Substitutions in a minibinder against a thioredoxin-dependent peroxiredoxin

The starting design was a 69-residue minibinder that laid two helices against a thioredoxin-dependent peroxiredoxin from Alphaproteobacteria.

Target sequence: MTLLAAGDTAPHVTLPRDGGEIVNLGDFAGKNVVLYFYPRDDTSGCTKEAIDFTQNLAEFDALNAVVLGVSKDPVKKHDKFVAKHDLKIALLADTDSDVCERYGVWVEKKMYGKTHMGIERATFLIGPDGKIKQIWRKVRVPGHVDAVLEALRA

Starting design: HRELSERERRYLEYREMYQAWMQHYRAFRRRRRQAGAGSESAADREEQGELEQHLDDLESFAAMNFENL

Predicted structure:
């Protein structure tokens, strides 16, 4: 199995977002897309990450970029997460699809001698032509949003 | 005596991981209290990041395996 790399065409995404509307990655042709994957709504790290993206959304907009978050939580959980933290980014629900799998972020995780499947925190910067410009894997949340902004400015 | 179901096995794994996480967290907090405010090192920040990441993963594991829809 080959992981995605910079230069690859981003795999297709068609998923419902918070609020229920269907989002298609192809709708963002001509824009940069920050597609980030996170383990679960309303956990400590996932909340900090979503708030960090929200607080910097004006900077992303100025760089012709949209931010989309992806987890396997259903739309109704996304709705609650958005309302609770006043999030301004779109959260996509991969509840009944295989987007996480196609992006290679549904992985074996090891904690305290045990293994289980889960979503690897990762971010894909997708250019206006639909090709991946940069990938961050095993993301640590502090400083990450700034790193993505730096990559967009380069 | 029946073999454990997949769900029961996952619960025991979760409990073991959570207990290990809690022991790690408590030890980390004790060290930080003893070191005092303003003494945080790069290694301390890395360890805190690891604890936060593992907690997210534990919460995700529990949600996926023991869901209450």
């Amino acid at each position: 199995m080959t992981l995605l790399a910079a230069g690859d065409t981003a795999p297709h995404v068609t998923l419902p977002r918070d609020g229920g509307e269907i989002v298609n990655l192809g709708d963002f042709a001509g824009k940069n897309v920050v597609l980030y994957f996170y383990p679960r709504d309303d956990t400590s790290g996932c909340t900090k990450e979503a708030i960090d993206f929200t607080q910097n959304l004006a900077e992303f907009d100025a760089l012709n970029a949209v931010v989309l978050g992806v987890s396997k939580d259903p739309v109704k959980k996304h709705d609650k997460f958005v309302a609770k933290h006043d999030l301004k980014i779109a959260l996509l629900a991969d509840t009944d699809s295989d987007v996480c799998e196609r992006y290679g972020v549904w992985v074996e995780k090891k904690m305290y001698g045990k293994t289980h499947m889960g979503i690897e925190r990762a971010t894909f910067l997708i250019g206006p032509d639909g090709k991946i410009k940069q990938i961050w894997r095993k993301v640590r949340v502090p400083g990450h949003v700034d790193a993505v902004l730096e990559a967009l400015r380069a | 005596h029946r073999e454990l179901s997949e769900r029961e096995r996952r619960y025991l794994e979760y409990r073991e991981m959570y207990q290990a996480w809690m022991q790690h967290y408590r030890a980390f907090r004790r060290r930080r209290r003893q070191a005092g405010a303003g003494s945080e090192s790069a290694a301390d920040r890395e360890e805190q990041g690891e604890l936060e990441q593992h907690l997210d993963d534990l919460e995700s594991f529990a949600a996926m395996n023991f869901e209450n829809l």

Binder helix 1 lay against target M111, Y112 and K114. Helix 2 shared M111 and Y112, reached the target's R40 to G45 stretch, and paired acidic side chains with target K109, R121 and R140. All structures and effects on binding were computed, not measured. Each design was made from the best design so far and compared with it.

Design 1. E13F+E16D changed two helix 1 glutamates that touched target K114, with E16 forming a salt bridge. The pair left the predicted stability of the complex about unchanged and was not kept. F13 spread across target K114, T115 and H116, while the shorter D16 lost the bridge. The added aromatic contact may have offset the lost charge pair.

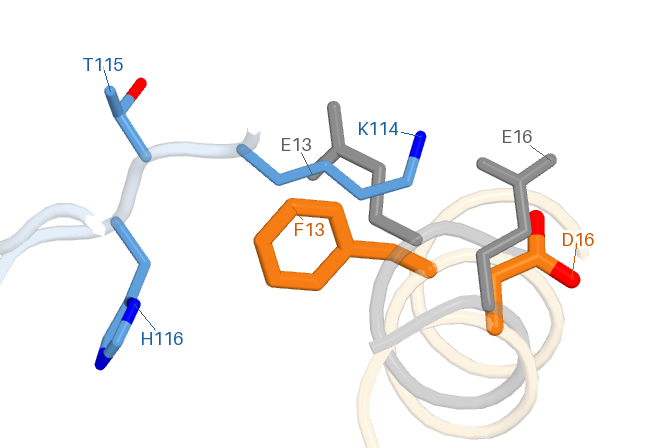
E13F+E16D beside target K114, T115 and H116, with old side chains gray, new ones orange and target residues blue. Each close-up shows one of several predicted models, with close polar atoms joined by dashes; the text goes by what most predictions agree on, which may be fewer bonds.

Design 2. E46D+D56E shortened the acid paired with target R140 and lengthened the one that bound target R121 and the G45 backbone. According to the prediction, the variant bound about as well as the starting design, which stayed in place. D46 only grazed R140, whereas E56 kept its partners and added hydrogen bonds to target T43 and the C46 backbone. Loss and gain may have cancelled.

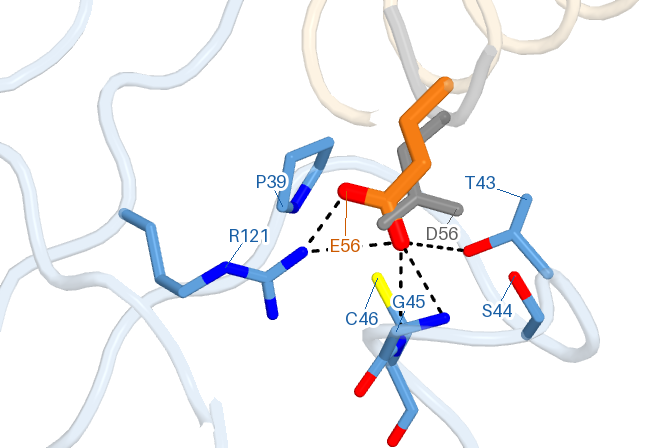
D56E with target T43, S44, G45, C46 and R121.

Design 3. S60E replaced a helix 2 serine that rested against target R40. The variant roughly tied with the starting design on predicted affinity and was set aside. E60 traded R40 for target P39 and G118, a salt bridge with K109 and a hydrogen bond to the I119 backbone. These contacts may only have repaid the cost of stripping water from a carboxylate.

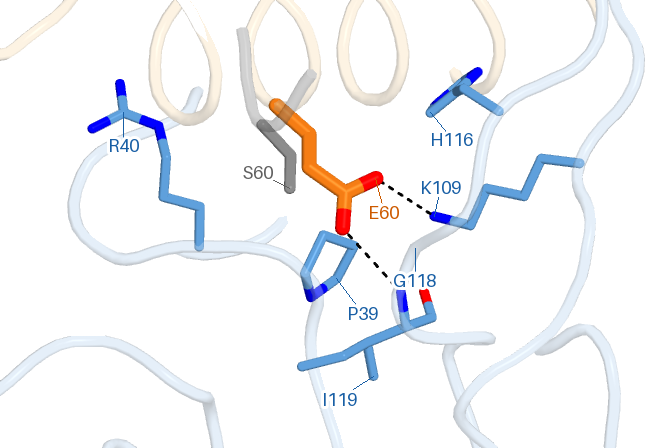
S60E among target P39, R40, K109, G118 and I119.

Design 4. L51G+L58I altered two helix 2 leucines, the first at the edge of target Y112 and the second against M111. All told, the variant was predicted to bind more weakly and was dropped. It could not be placed reliably, so its contacts were unknown. Glycine and beta-branched isoleucine both favor helices less than leucine does, and either may have unsettled this one.

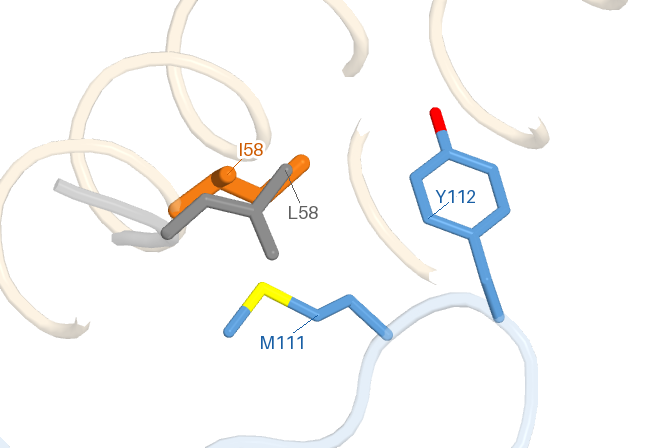
L58I next to target M111 and Y112.

Design 5. H24D+S60Y replaced the histidine that touched and hydrogen-bonded to target Y112, along with the serine beside target R40. The substitutions destabilized the modelled complex and were discarded. No dependable binding arrangement emerged. Loss of the histidine's hold on Y112 and crowding by a rigid ring at position 60 were both plausible causes, and the design did not separate them.

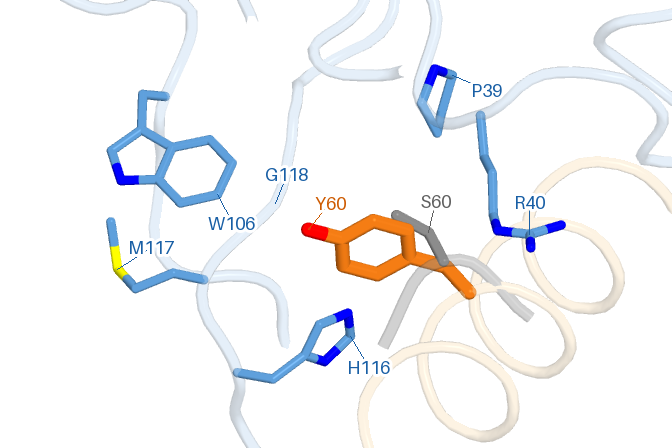
S60Y near target P39, R40, W106 and H116.

Design 6. D56H removed the aspartate that linked the target's G45 backbone and R121. The prediction had this variant binding far worse than the starting design, so D56 stayed. Its position on the target was uncertain. A carboxylate can accept hydrogen bonds from the exposed amides at the start of a helix while pairing with arginine, and a bulkier, mostly neutral histidine probably could not do both.

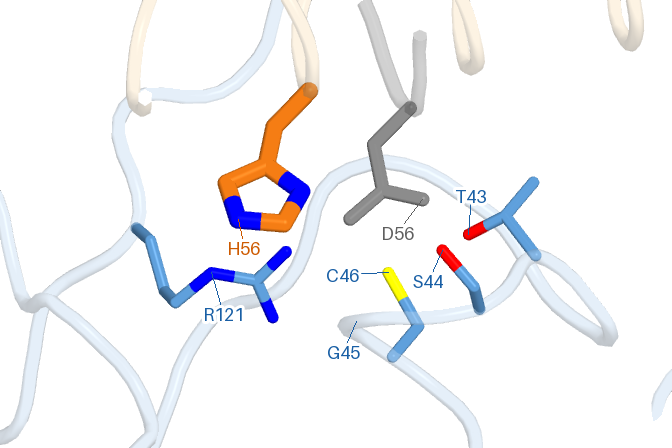
D56H beside target T43 to C46 and R121.

Design 7. E13D+S60A trimmed the side chains touching target K114 and R40, respectively. The variant won on predicted affinity and became the best design so far. D13 formed a salt bridge with K114, A60 contacted target P39 as well as R40, and binder Q53 gained a hydrogen bond to target R121. The new charge pair, the fit of a methyl group against proline, or both could have been responsible.

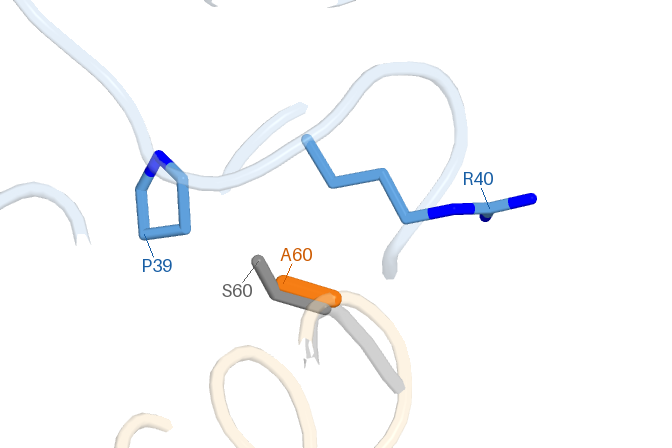
S60A against target P39 and R40.

Design 8. G49A+E59H+M64Y changed three helix 2 residues: G49 skimmed target R140, E59 touched T43, and M64 lay on W106. Overall, the variant was expected to bind more strongly, and all three substitutions were carried forward. A49 met target R140 and P142, H59 stayed on T43, and Y64 kept W106 while hydrogen-bonding to the target's P39 backbone. Binder D56 also engaged target C46. Alanine's added surface and helix preference, or tyrosine's hydroxyl, may have helped, but neither was tested alone.

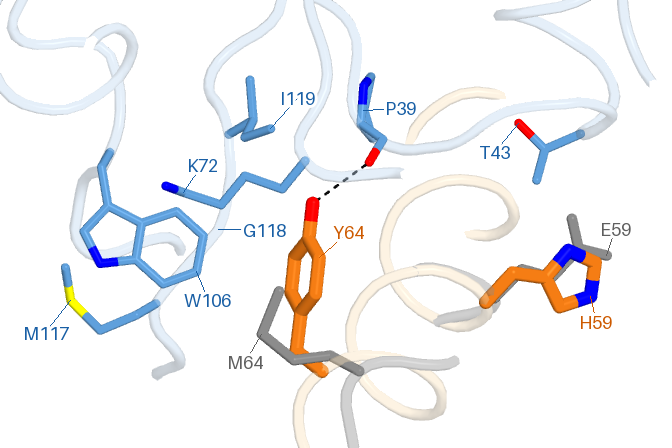
M64Y+E59H with target P39, T43 and W106.

Design 9. E52K reversed the charge of a glutamate that lay against target G45, hydrogen-bonded to S44 and formed a salt bridge with K48. The substitution was computed to destabilize the complex and was rejected. K52 lost those contacts and put a positive charge close to K48, so attraction had probably given way to repulsion.

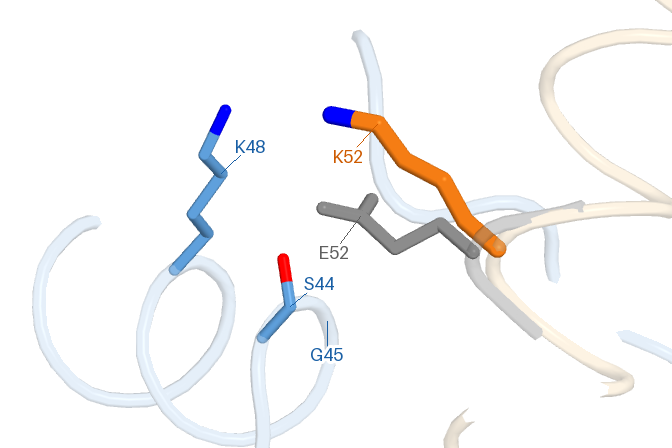
E52K facing target S44, G45 and K48.

Design 10. E52D+A60M shortened that same glutamate and enlarged the alanine on target P39 and R40. According to the prediction, the variant bound far worse than the best design so far, and it was dropped. D52 kept its bonds to target S44 and K48 but lost its close packing, while M60 left R40 for target W106 and I119. Binder Y64 lost its hydrogen bond to P39, and binder H24 its packing against target Y112. Methionine may have crowded Y64, although the shorter acid could also have contributed.

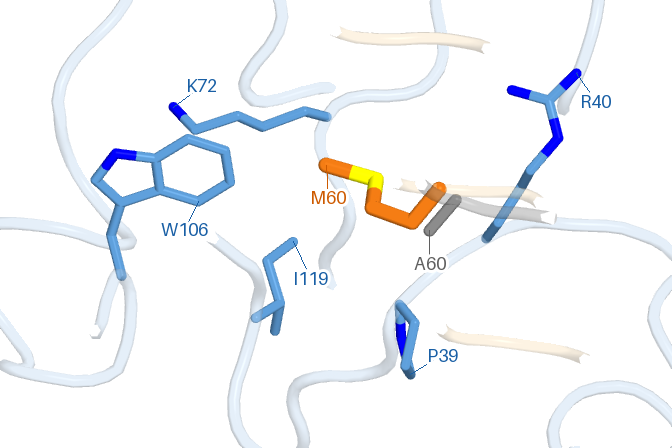
A60M among target P39, R40, W106 and I119.

Design 11. D57E lengthened an aspartate that formed a salt bridge with target K109 and touched M111. Against the best design so far, it lost on predicted affinity, and D57 was retained. E57 had the same partners, but binder H24 no longer hydrogen-bonded to target Y112. The local contacts did not explain the loss, though accommodating the extra methylene may have shifted the binder.

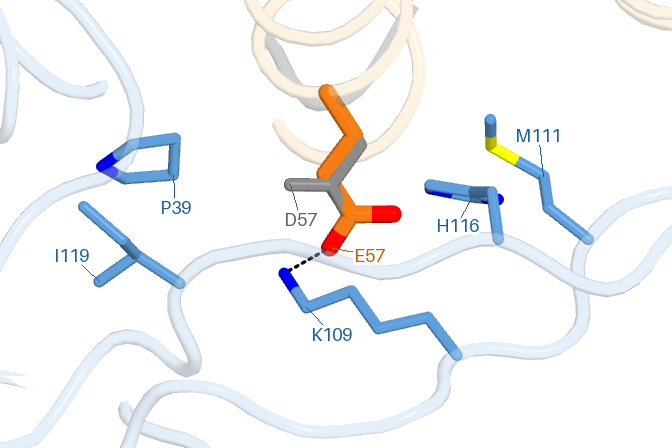
D57E beside target K109, M111 and H116.

Design 12. Q53N shortened the glutamine that hydrogen-bonded to target R121. The variant was predicted to bind more strongly and became the best design so far. N53 kept that bond and added one to the backbone of target V139, while binder E46 settled against target R140. The shorter side chain probably held its amide at a distance that suited both R121 and V139.

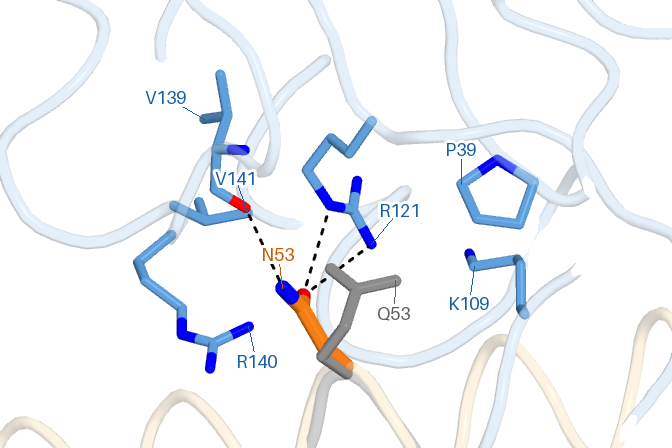
Q53N with target R121, V139 and R140.

Design 13. E46D, this time alone, shortened the glutamate that lay along target R140 and paired with its charge. The modelled complex was about as stable as before, and E46 stayed. D46 gave up the packing but held the salt bridge, suggesting that side-chain length mattered little here.

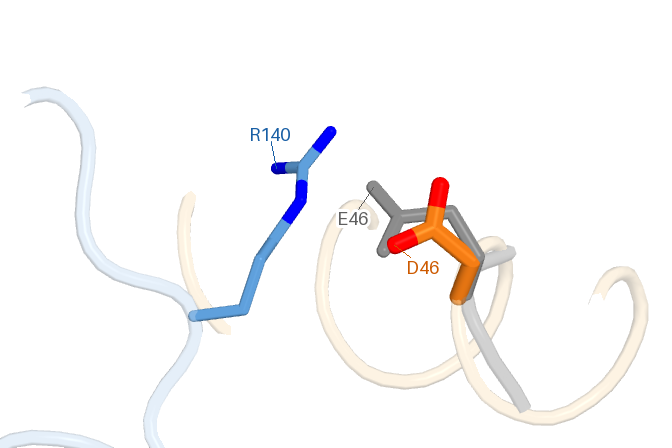
E46D next to target R140.

Design 14. A20G+L55S replaced a helix 1 alanine that touched target Y112 and a helix 2 leucine with no lasting target contact. The prediction had the variant binding better than the best design so far, and both substitutions were adopted. G20 scarcely reached Y112 and S55 found no consistent partner, so the contacts did not explain the gain.

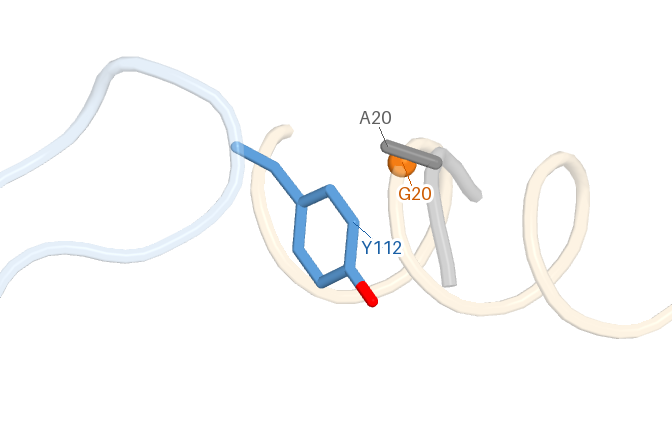
A20G beside target Y112.

Design 15. E16L put a hydrophobic residue in place of the helix 1 glutamate that formed a salt bridge with target K114. The variant came out about level on predicted affinity and was not kept. L16 still lay against the lysine. The bridge may have been dispensable because binder D13 also offered K114 a negative charge.

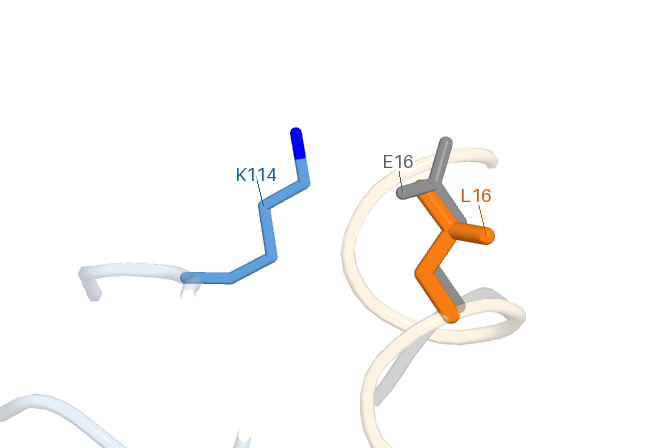
E16L alongside target K114.

Design 16. G20W+L58S+F61M changed the glycine near target Y112, the leucine on M111 and the phenylalanine on H116. All told, the variant was predicted to bind far more weakly and was discarded. No reliable placement was found. Tryptophan may have been too large beside Y112, or the helix 2 substitutions may have removed needed hydrophobic contact.

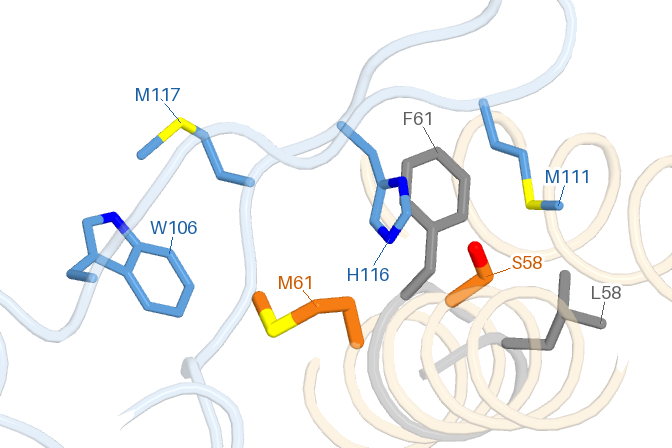
F61M+L58S near target W106, M111, H116 and M117.

Design 17. E3N+G38A altered two binder loop residues, neither in regular contact with the target. The pair left the computed stability of the complex essentially unchanged and was not adopted. N3 and A38 also stayed out of the interface, which was the likely reason.

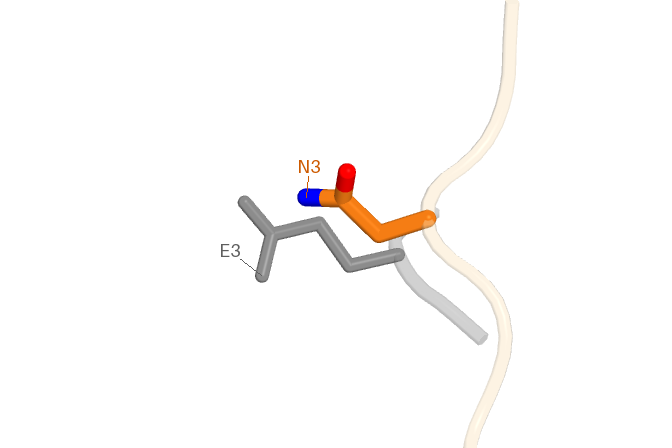
E3N, with no target residue close enough to be drawn.

Design 18. H24V+D57T+Y64M replaced three residues that made polar bonds: H24 to target Y112, D57 to K109 and Y64 to the P39 backbone. According to the prediction, the variant bound far worse than the best design so far, and it was rejected. V24, T57 and M64 still touched target Y112, K109 and W106, respectively, but all three bonds were gone. New bonds from binder E50 to target R140 and from binder H54 to Y112 apparently did not compensate.

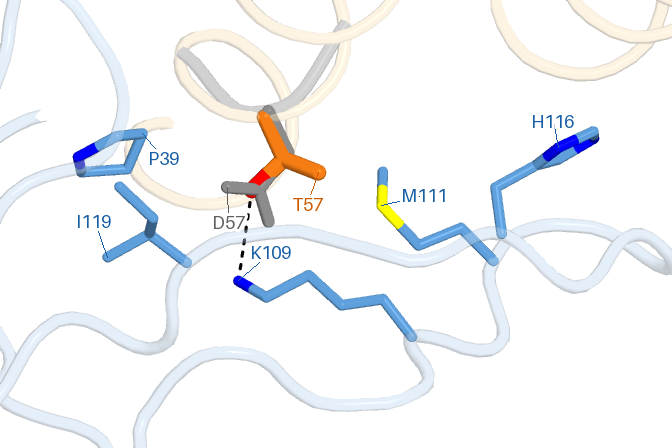
D57T with target K109, M111 and H116.

The best design overall was design 14, which carried E13D+A20G+G49A+Q53N+L55S+E59H+S60A+M64Y. It was predicted to bind far better than the starting design, and its interface was modelled with confidence.

Final design: HRELSERERRYLDYREMYQGWMQHYRAFRRRRRQAGAGSESAADREEQAELENHSDDLHAFAAYNFENL

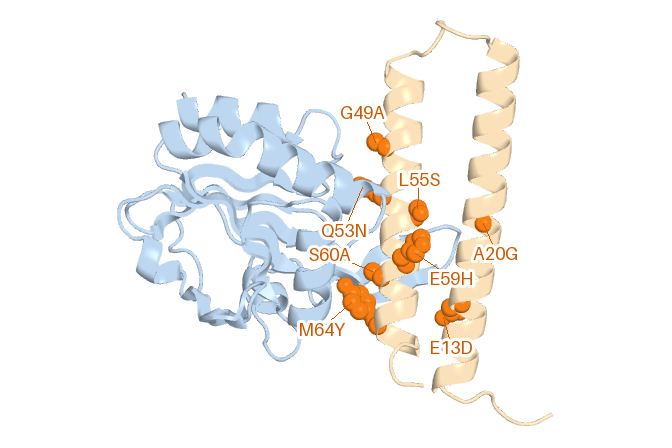
The final complex, with the target pale blue, the binder pale orange and side chains that differ from the start as orange spheres.

The predictions favored a binder with polar side chains of well-matched length along helix 2. Position 56 called for an acid between the target's T43 to C46 segment and R121. Glutamate suited position 52, facing target S44 and K48, asparagine suited 53, between target R121 and V139, and aspartate suited 57, against target K109. Alanines at 49 and 60, tyrosine at 64 beside target P39 and W106, and aspartate at 13 near target K114 were also favored, though only in combinations. Binder M17, W21, H24, H54, L58 and F61 covered target M111, Y112 and H116 with hydrophobic and aromatic side chains.

The predictions argued against lysine at 52, histidine at 56 and a longer acid at 57. Less directly, they disfavored bulky hydrophobic residues at 20 or 60 and replacement of H24, L58, F61 or Y64. The substitutions tried at 16, at 46 and in the loops made little predicted difference.